# Mutating a nanobody against a nucleotidyltransferase family protein

The target is a nucleotidyltransferase family protein from Ignavibacteria bacterium.

Target sequence: MTEELDTLRRVVGKLEEGGFNYMLTGSMAMGFYSIPRMTRHSDIVIVLSDKDIGKFVRLFEEDFFVDEYMVRESWNSKLMFNIFDKKSLFKIDFIIMQNENYEVLKFERKRRFTFEGFEINVISIEDLIVSKLFWARNSESQSS

Starting nanobody, numbered sequentially along the chain: EVQLVESGGGLVQAGGSLRLSCVASGISIRNLALAWYRQPPGNERDWVATIYGTQTDYADSVKGRFTVSRDNAKNTLYLQMNSLEPEDTATYYCWDLNNDIWGQGTLVTVSS

Modelled complex:
């Protein structure tokens, strides 16, 4: 198991232990549908309430670099936050799920994979493709 | 463009101290995970220390001797190195973990 997959396995294990609703997205998710790509990070969409931020931080703080103030700031501004595996320094980007119709539908369509002894929730291939096209268009058009 | 520039390396006798600086431009360091690595002559880069938010972590070989810190107002990462030993001789690099950007390095030579 690569360091990147081992980091992901441990993150997923903690999220499931804590009862967090999540799904893998981005380039790492593409690997579950095709030949895996090398990537420097994993992207995870998470349902995270204000009241659960403390629980999230305590779940990760032993094994990961995580900063509660940064998580709370990102939650308030509806941005993403990062954690870093202390063992591998691999980055996990958490995208806080927004309560919008399409975002909810993506979560309803997520798929469950079993891979190398662990289970993981992954964005559907359809929604992954749409998300990649939307991201590419927005990155191109937002230079002002 | 994001750049990291290390400075503060030099020749120091064993038992001495140095403080390295890594100045960032093009990005604020406030929310970054930043690390120091070192490359001894003829060897691979070895992890030294990491800082993220209020958390720090150190390689066992430098614990108690080295301290990583940051000054957000000066956009600068520091490595305070005390009780230097000849095995600390290396080129020291800072690394922006968020953007995968490295500095050019600063050479530290510790003479016996």

All structures and outcomes here are computed by a structure prediction model, and real binding may differ.

## Loop contacts around the target's Asn82 and Met70

The first variant combines T54S and N98P. In CDR2, the binder's Thr54 grazes the target's Asp67. In CDR3, Asn98 hydrogen-bonds to the target's Asn82 and, through its backbone, to Lys91. On this prediction, the pair would make binding much weaker. No reliable complex emerges. Proline lacks asparagine's side-chain amide and restricts the backbone, so it may disrupt both bonds, though T54S could contribute.

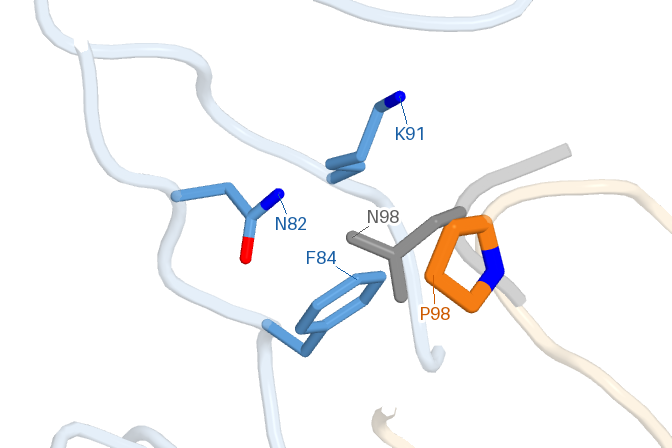
N98P near the target's Asn82, Phe84 and Lys91, with the old side chain gray, the new one orange and target residues blue. Each close-up shows one of several predicted models, with close polar atoms joined by dashes; only those that persist from model to model count as bonds in the text.

Next come N31R and Q55M. The binder's Asn31, in CDR1, rests on the target's Met70, while Gln55 lies against Phe65 and hydrogen-bonds to the Val66 backbone. Together, the mutations greatly strengthen predicted binding, and this variant becomes the current lead.

Arg31 keeps the Met70 contact and adds a salt bridge to the target's Glu73 and a hydrogen bond to Ser74. The neighboring Arg30 now pairs with Glu73 too. Met55 trades the hydrogen bond for broader packing on Glu61, Phe65 and Val66. Charge pairing and nonpolar contact plausibly outweigh that lost bond and the loss of the binder's Tyr37 and Trp95 contacts with Leu89.

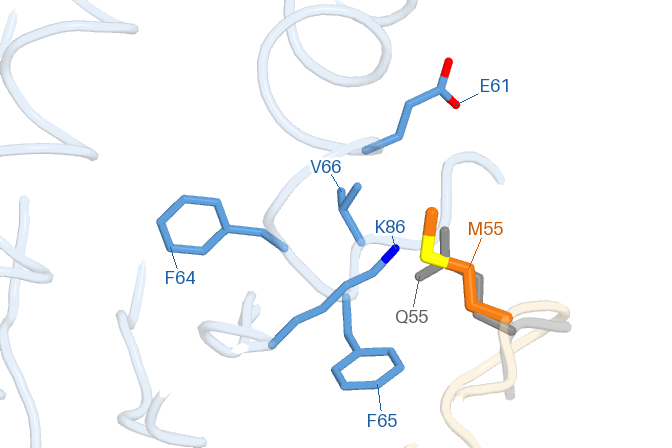
Q55M among the target's Glu61, Phe64, Phe65, Val66 and Lys86.

## CDR2 and its neighbors along the target's Phe65 and Phe84

T54K and M55F alter the lead's Thr54, whose backbone now bonds to the target's Asp67, and Met55, which covers Glu61, Phe65 and Val66. Once both are in the sequence, expected affinity is far lower. The model cannot settle on a binding position. A rigid ring may fit poorly where flexible methionine lies, but the lysine could also be responsible.

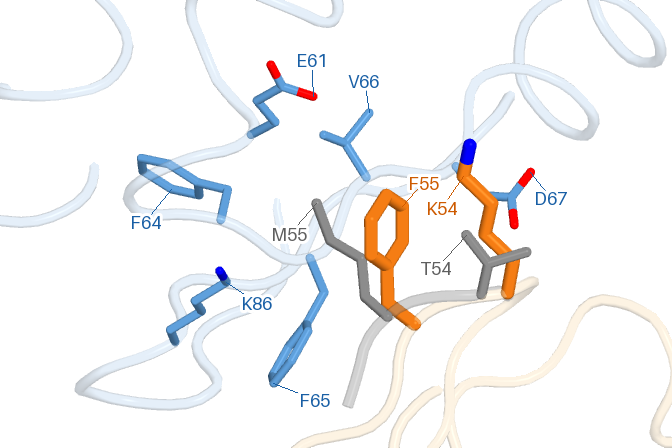
M55F and T54K beside the target's Glu61, Phe65, Val66 and Asp67.

T50S shortens a binder side chain that sits against the target's Phe65. With it, predicted affinity falls steeply, and the placement of the binder becomes uncertain. Only a methyl group is removed, which suggests that position 50 needs enough bulk to cover the ring.

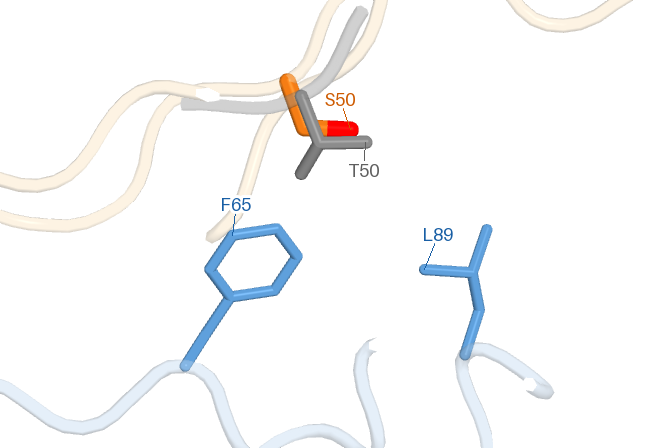
T50S near the target's Phe65 and Leu89.

A33Q and D100S change the binder's Ala33, which touches the target's Phe84, and Asp100, which forms a salt bridge with Arg40. The binder bearing them is predicted to engage the target far less tightly than the current lead. No dependable arrangement is found. Glutamine may crowd Phe84, and serine gives up the charge; either could account for the drop.

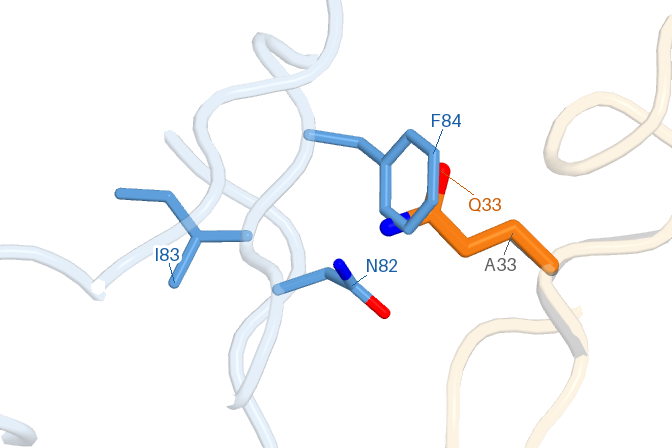
A33Q laid onto the lead's pose, near the target's Asn82, Ile83 and Phe84.

G53V and M55Y replace the binder's Gly53, in slight contact with the target's Asp67 and Met70, and Met55 on the Phe65 patch. Taken together, they appear in the model to strongly disfavor binding. The complex is left undefined. Valine may strain a turn suited to glycine, and tyrosine again puts a ring at position 55.

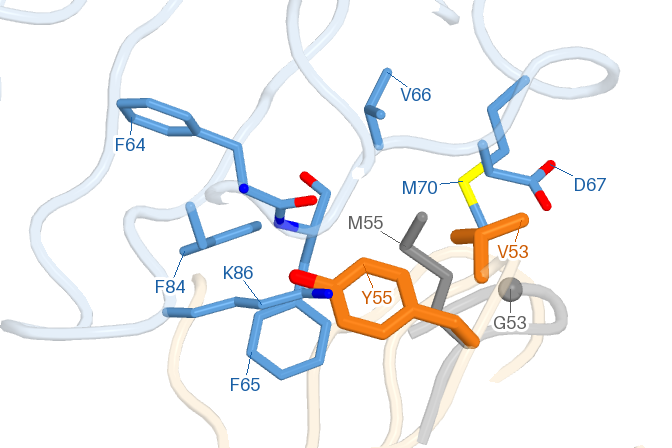
M55Y and G53V laid onto the lead's pose, near the target's Phe65, Val66, Asp67 and Met70.

T50P and T56V replace two binder threonines, the first lying against the target's Phe65 and the second just brushing it. On this prediction, they would make binding much weaker. The model offers no trustworthy complex. Proline may distort the strand entering CDR2, although valine's share is unknown.

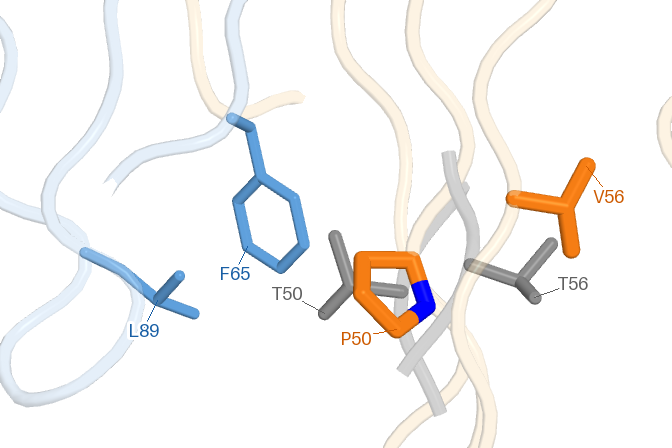
T50P and T56V near the target's Phe65 and Leu89.

Y52F comes paired with G53P. The binder's Tyr52 touches the target's Phe65, Val66, Met70 and Phe84 and hydrogen-bonds to the Asn82 backbone, while Gly53 sits lightly by Asp67 and Met70. The pair sharply weakens predicted binding, leaving no clear docking position. Phenylalanine lacks the hydroxyl likely to make that bond, and proline may reshape the turn.

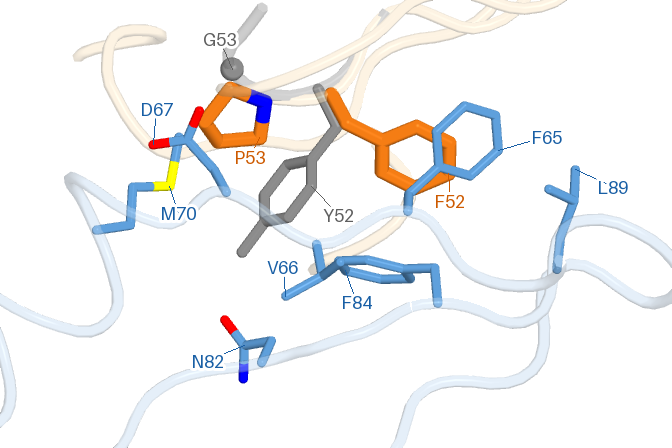
Y52F and G53P laid onto the lead's pose, near the target's Phe65, Val66, Met70, Asn82 and Phe84.

R30G and M55Q affect the binder's Arg30, paired with the target's Glu73, and Met55, spread across Glu61, Phe65 and Val66. With both in the sequence, expected affinity is lower. Gly30 only skims Met70, and Gln55 returns to its original Phe65 contact and Val66 backbone bond. The binder's Asn98 regains its backbone bond to Lys91, while Thr54 loses its bond to Asp67. The missing salt bridge and narrower packing probably explain the decline, in unknown proportions.

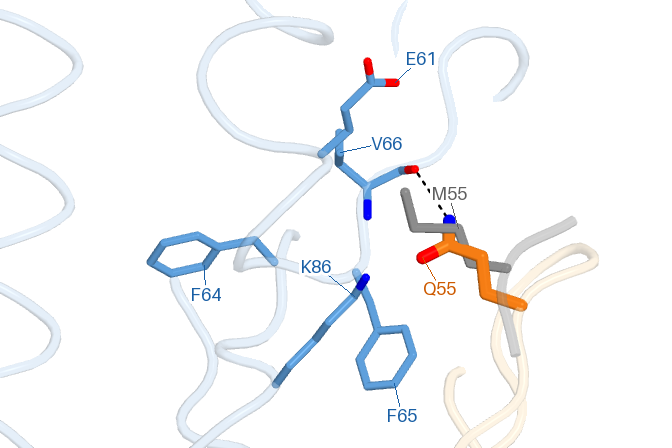
M55Q among the target's Glu61, Phe64, Phe65, Val66 and Lys86.

T56D places a negative charge at a binder position that only brushes the target's Phe65. With it, predicted affinity rises, and the variant becomes the current lead. Asp56 is just as peripheral as the threonine, though the binder's framework Tyr37 regains contact with Leu89. The local contacts do not explain the gain.

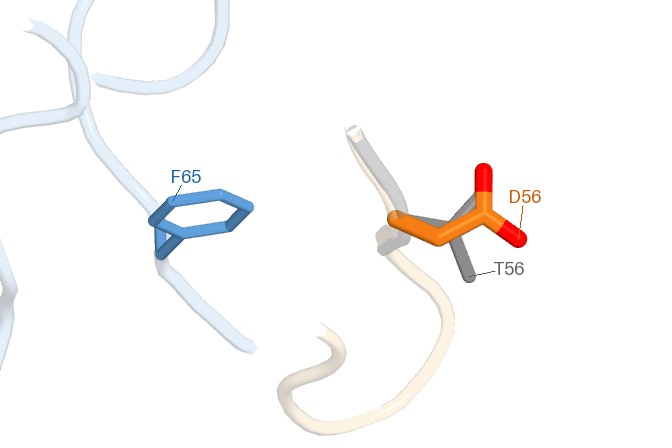
T56D beside the target's Phe65.

## CDR2 and CDR3 across the target's Phe65, Phe84 and Leu89

T50Q and L97N change the binder's Thr50, against the target's Phe65, and Leu97, against Phe84 and Leu89. This binder is predicted to engage the target more tightly than the current lead, and takes its place.

Gln50 still covers Phe65, consistent with a need for bulk there. Asn97 keeps the Phe84 contact and hydrogen-bonds to the Leu89 backbone. The binder's Trp47 and Trp95 take over from Tyr37 on Leu89, and Asn98 now touches Phe84. Leucine may be dispensable because the tryptophans supply nonpolar cover while asparagine adds a polar anchor, but neither mutation is tried alone.

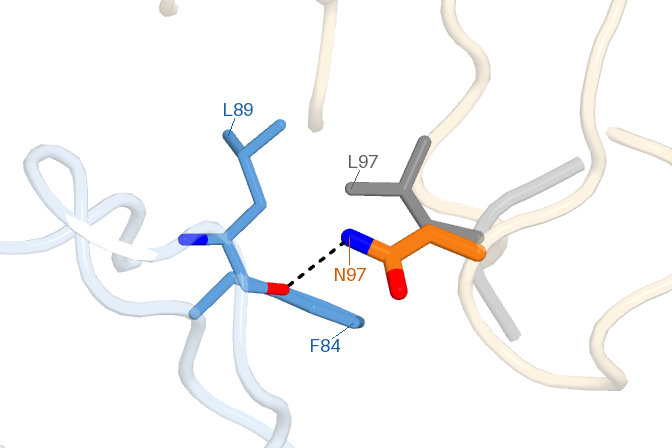
L97N beside the target's Phe84 and Leu89.

Y52N and D57E alter the binder's Tyr52, with its broad packing and bond to the target's Asn82 backbone, and Asp57, which lies on Phe65. Together they appear in the model to disfavor binding heavily. No convincing complex forms. Asparagine is probably too small to fill the ring's space, and the longer glutamate may add to the cost.

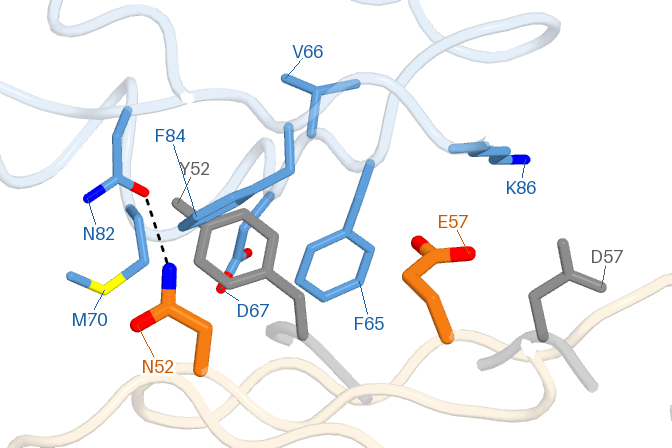
Y52N and D57E near the target's Phe65, Val66, Met70, Asn82 and Phe84.

Q50R and N98Q lengthen the binder's Gln50, on the target's Phe65, and Asn98, which touches Phe84 and bonds to Asn82 and Lys91. On this prediction, they would make binding far weaker. The binder's position is unresolved. Arginine may be too large or too charged for this nonpolar patch, and glutamine may overshoot Asn82.

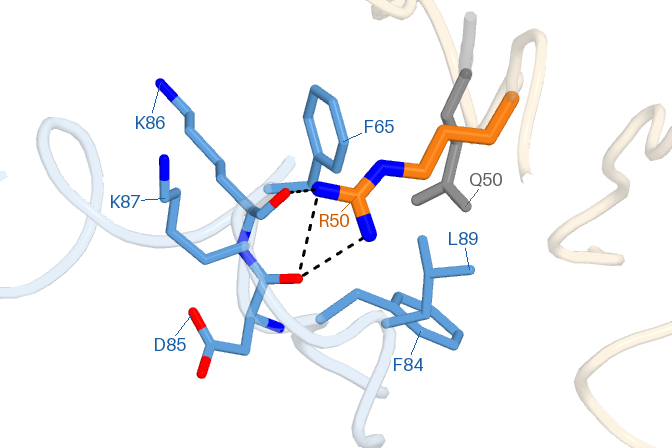
Q50R near the target's Phe65, Phe84, Lys86, Lys87 and Leu89.

## Charge pairs and aromatic contacts across the site

R30S and M55Y replace the binder's Arg30, salt-bridged to the target's Glu73, and Met55, against Glu61, Phe65 and Val66. The pair greatly weakens predicted binding. The binder shifts, leaving Ser30 without a stable partner and Tyr55 on Phe65 alone. Arg31 leaves Glu73 and Ser74 for Asp67 and Tyr69, and Gln50 slides from Phe65 to Leu89. Both arginines may be needed to hold CDR1 at Glu73, though the ring at 55 could also drive the movement.

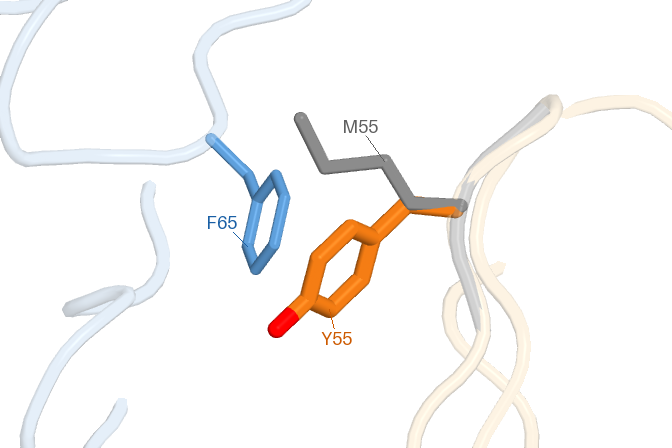
M55Y beside the target's Phe65, with the old binder laid onto the new pose.

Y52F returns, this time with N97K. The binder's Tyr52 bonds to the target's Asn82 backbone amid its nonpolar contacts, and Asn97 touches Phe84 and bonds to the Leu89 backbone. Once both mutations are in, expected affinity is much lower. The model finds no secure placement. Two backbone anchors are at risk, and lysine may be repelled by the target's Lys91.

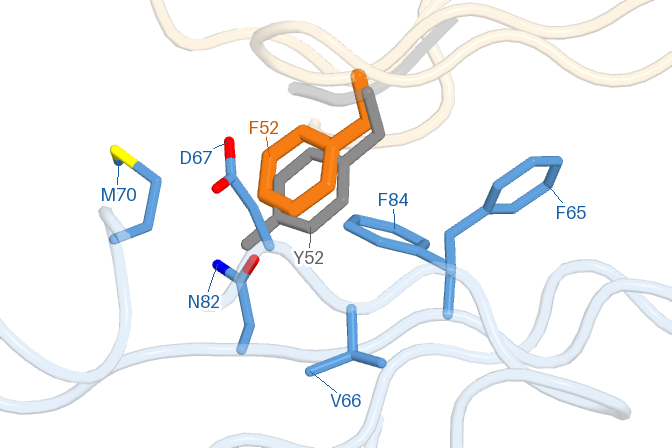
Y52F near the target's Phe65, Val66, Met70, Asn82 and Phe84.

T54D and D100E change the binder's Thr54, backbone-bonded to the target's Asp67, and Asp100, which lies against Arg40 in a salt bridge. With them, predicted affinity falls sharply. The binder moves, and Asp54 has no lasting contact. Glu100 pairs with the target's Lys91 but approaches the like-charged Asp93, and Asn97 gains a backbone bond to Lys91. Both CDR1 arginines leave Glu73, with Arg31 abandoning Ser74 too and turning to Asp67. Repulsion between Asp54 and Asp67, or glutamate's extra reach, may cause the rearrangement.

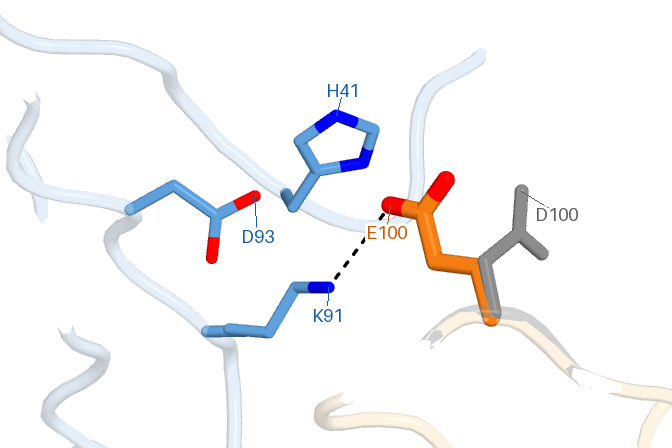
D100E near the target's His41, Lys91 and Asp93, with the old binder laid onto the new pose.

## What the target wants

The best design carries N31R, T50Q, Q55M, T56D and L97N. It is predicted to bind far better than the starting nanobody, with a confidently modelled interface.

Final sequence: EVQLVESGGGLVQAGGSLRLSCVASGISIRRLALAWYRQPPGNERDWVAQIYGTMDDYADSVKGRFTVSRDNAKNTLYLQMNSLEPEDTATYYCWDNNNDIWGQGTLVTVSS

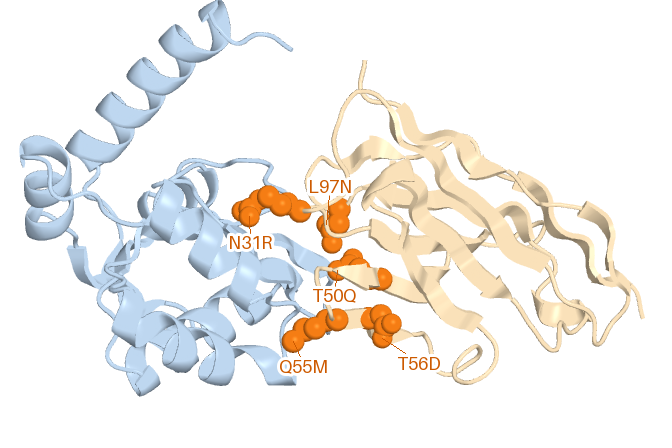
The final complex, with the target pale blue, the binder pale orange and side chains that differ from the start as orange spheres.

The predictions favor close coverage of the target's Phe65, Phe84 and Leu89. The binder's Tyr52 is central, providing both a ring and a hydrogen bond. Around Phe65, the favored residues are a flexible methionine at 55, an uncharged glutamine at 50 and Asp57. Small Ala33 meets Phe84, while Trp47 and Trp95 cover Leu89.

Polar anchors surround this core. The binder's Arg30 and Arg31 pair with the target's Glu73, Asp100 pairs with Arg40, and the short amides of Asn97 and Asn98 suit the strands bearing Leu89 and Asn82. Asp56 helps in the model for no evident reason.

The predictions argue against serine at binder position 50. Less certainly, because these mutations come in pairs, they disfavor rings at 55, charges at 54, arginine at 50, lysine at 97, prolines at the interface, larger residues at 33 or 53, and replacing Arg30, Tyr52, Asn98 or Asp100.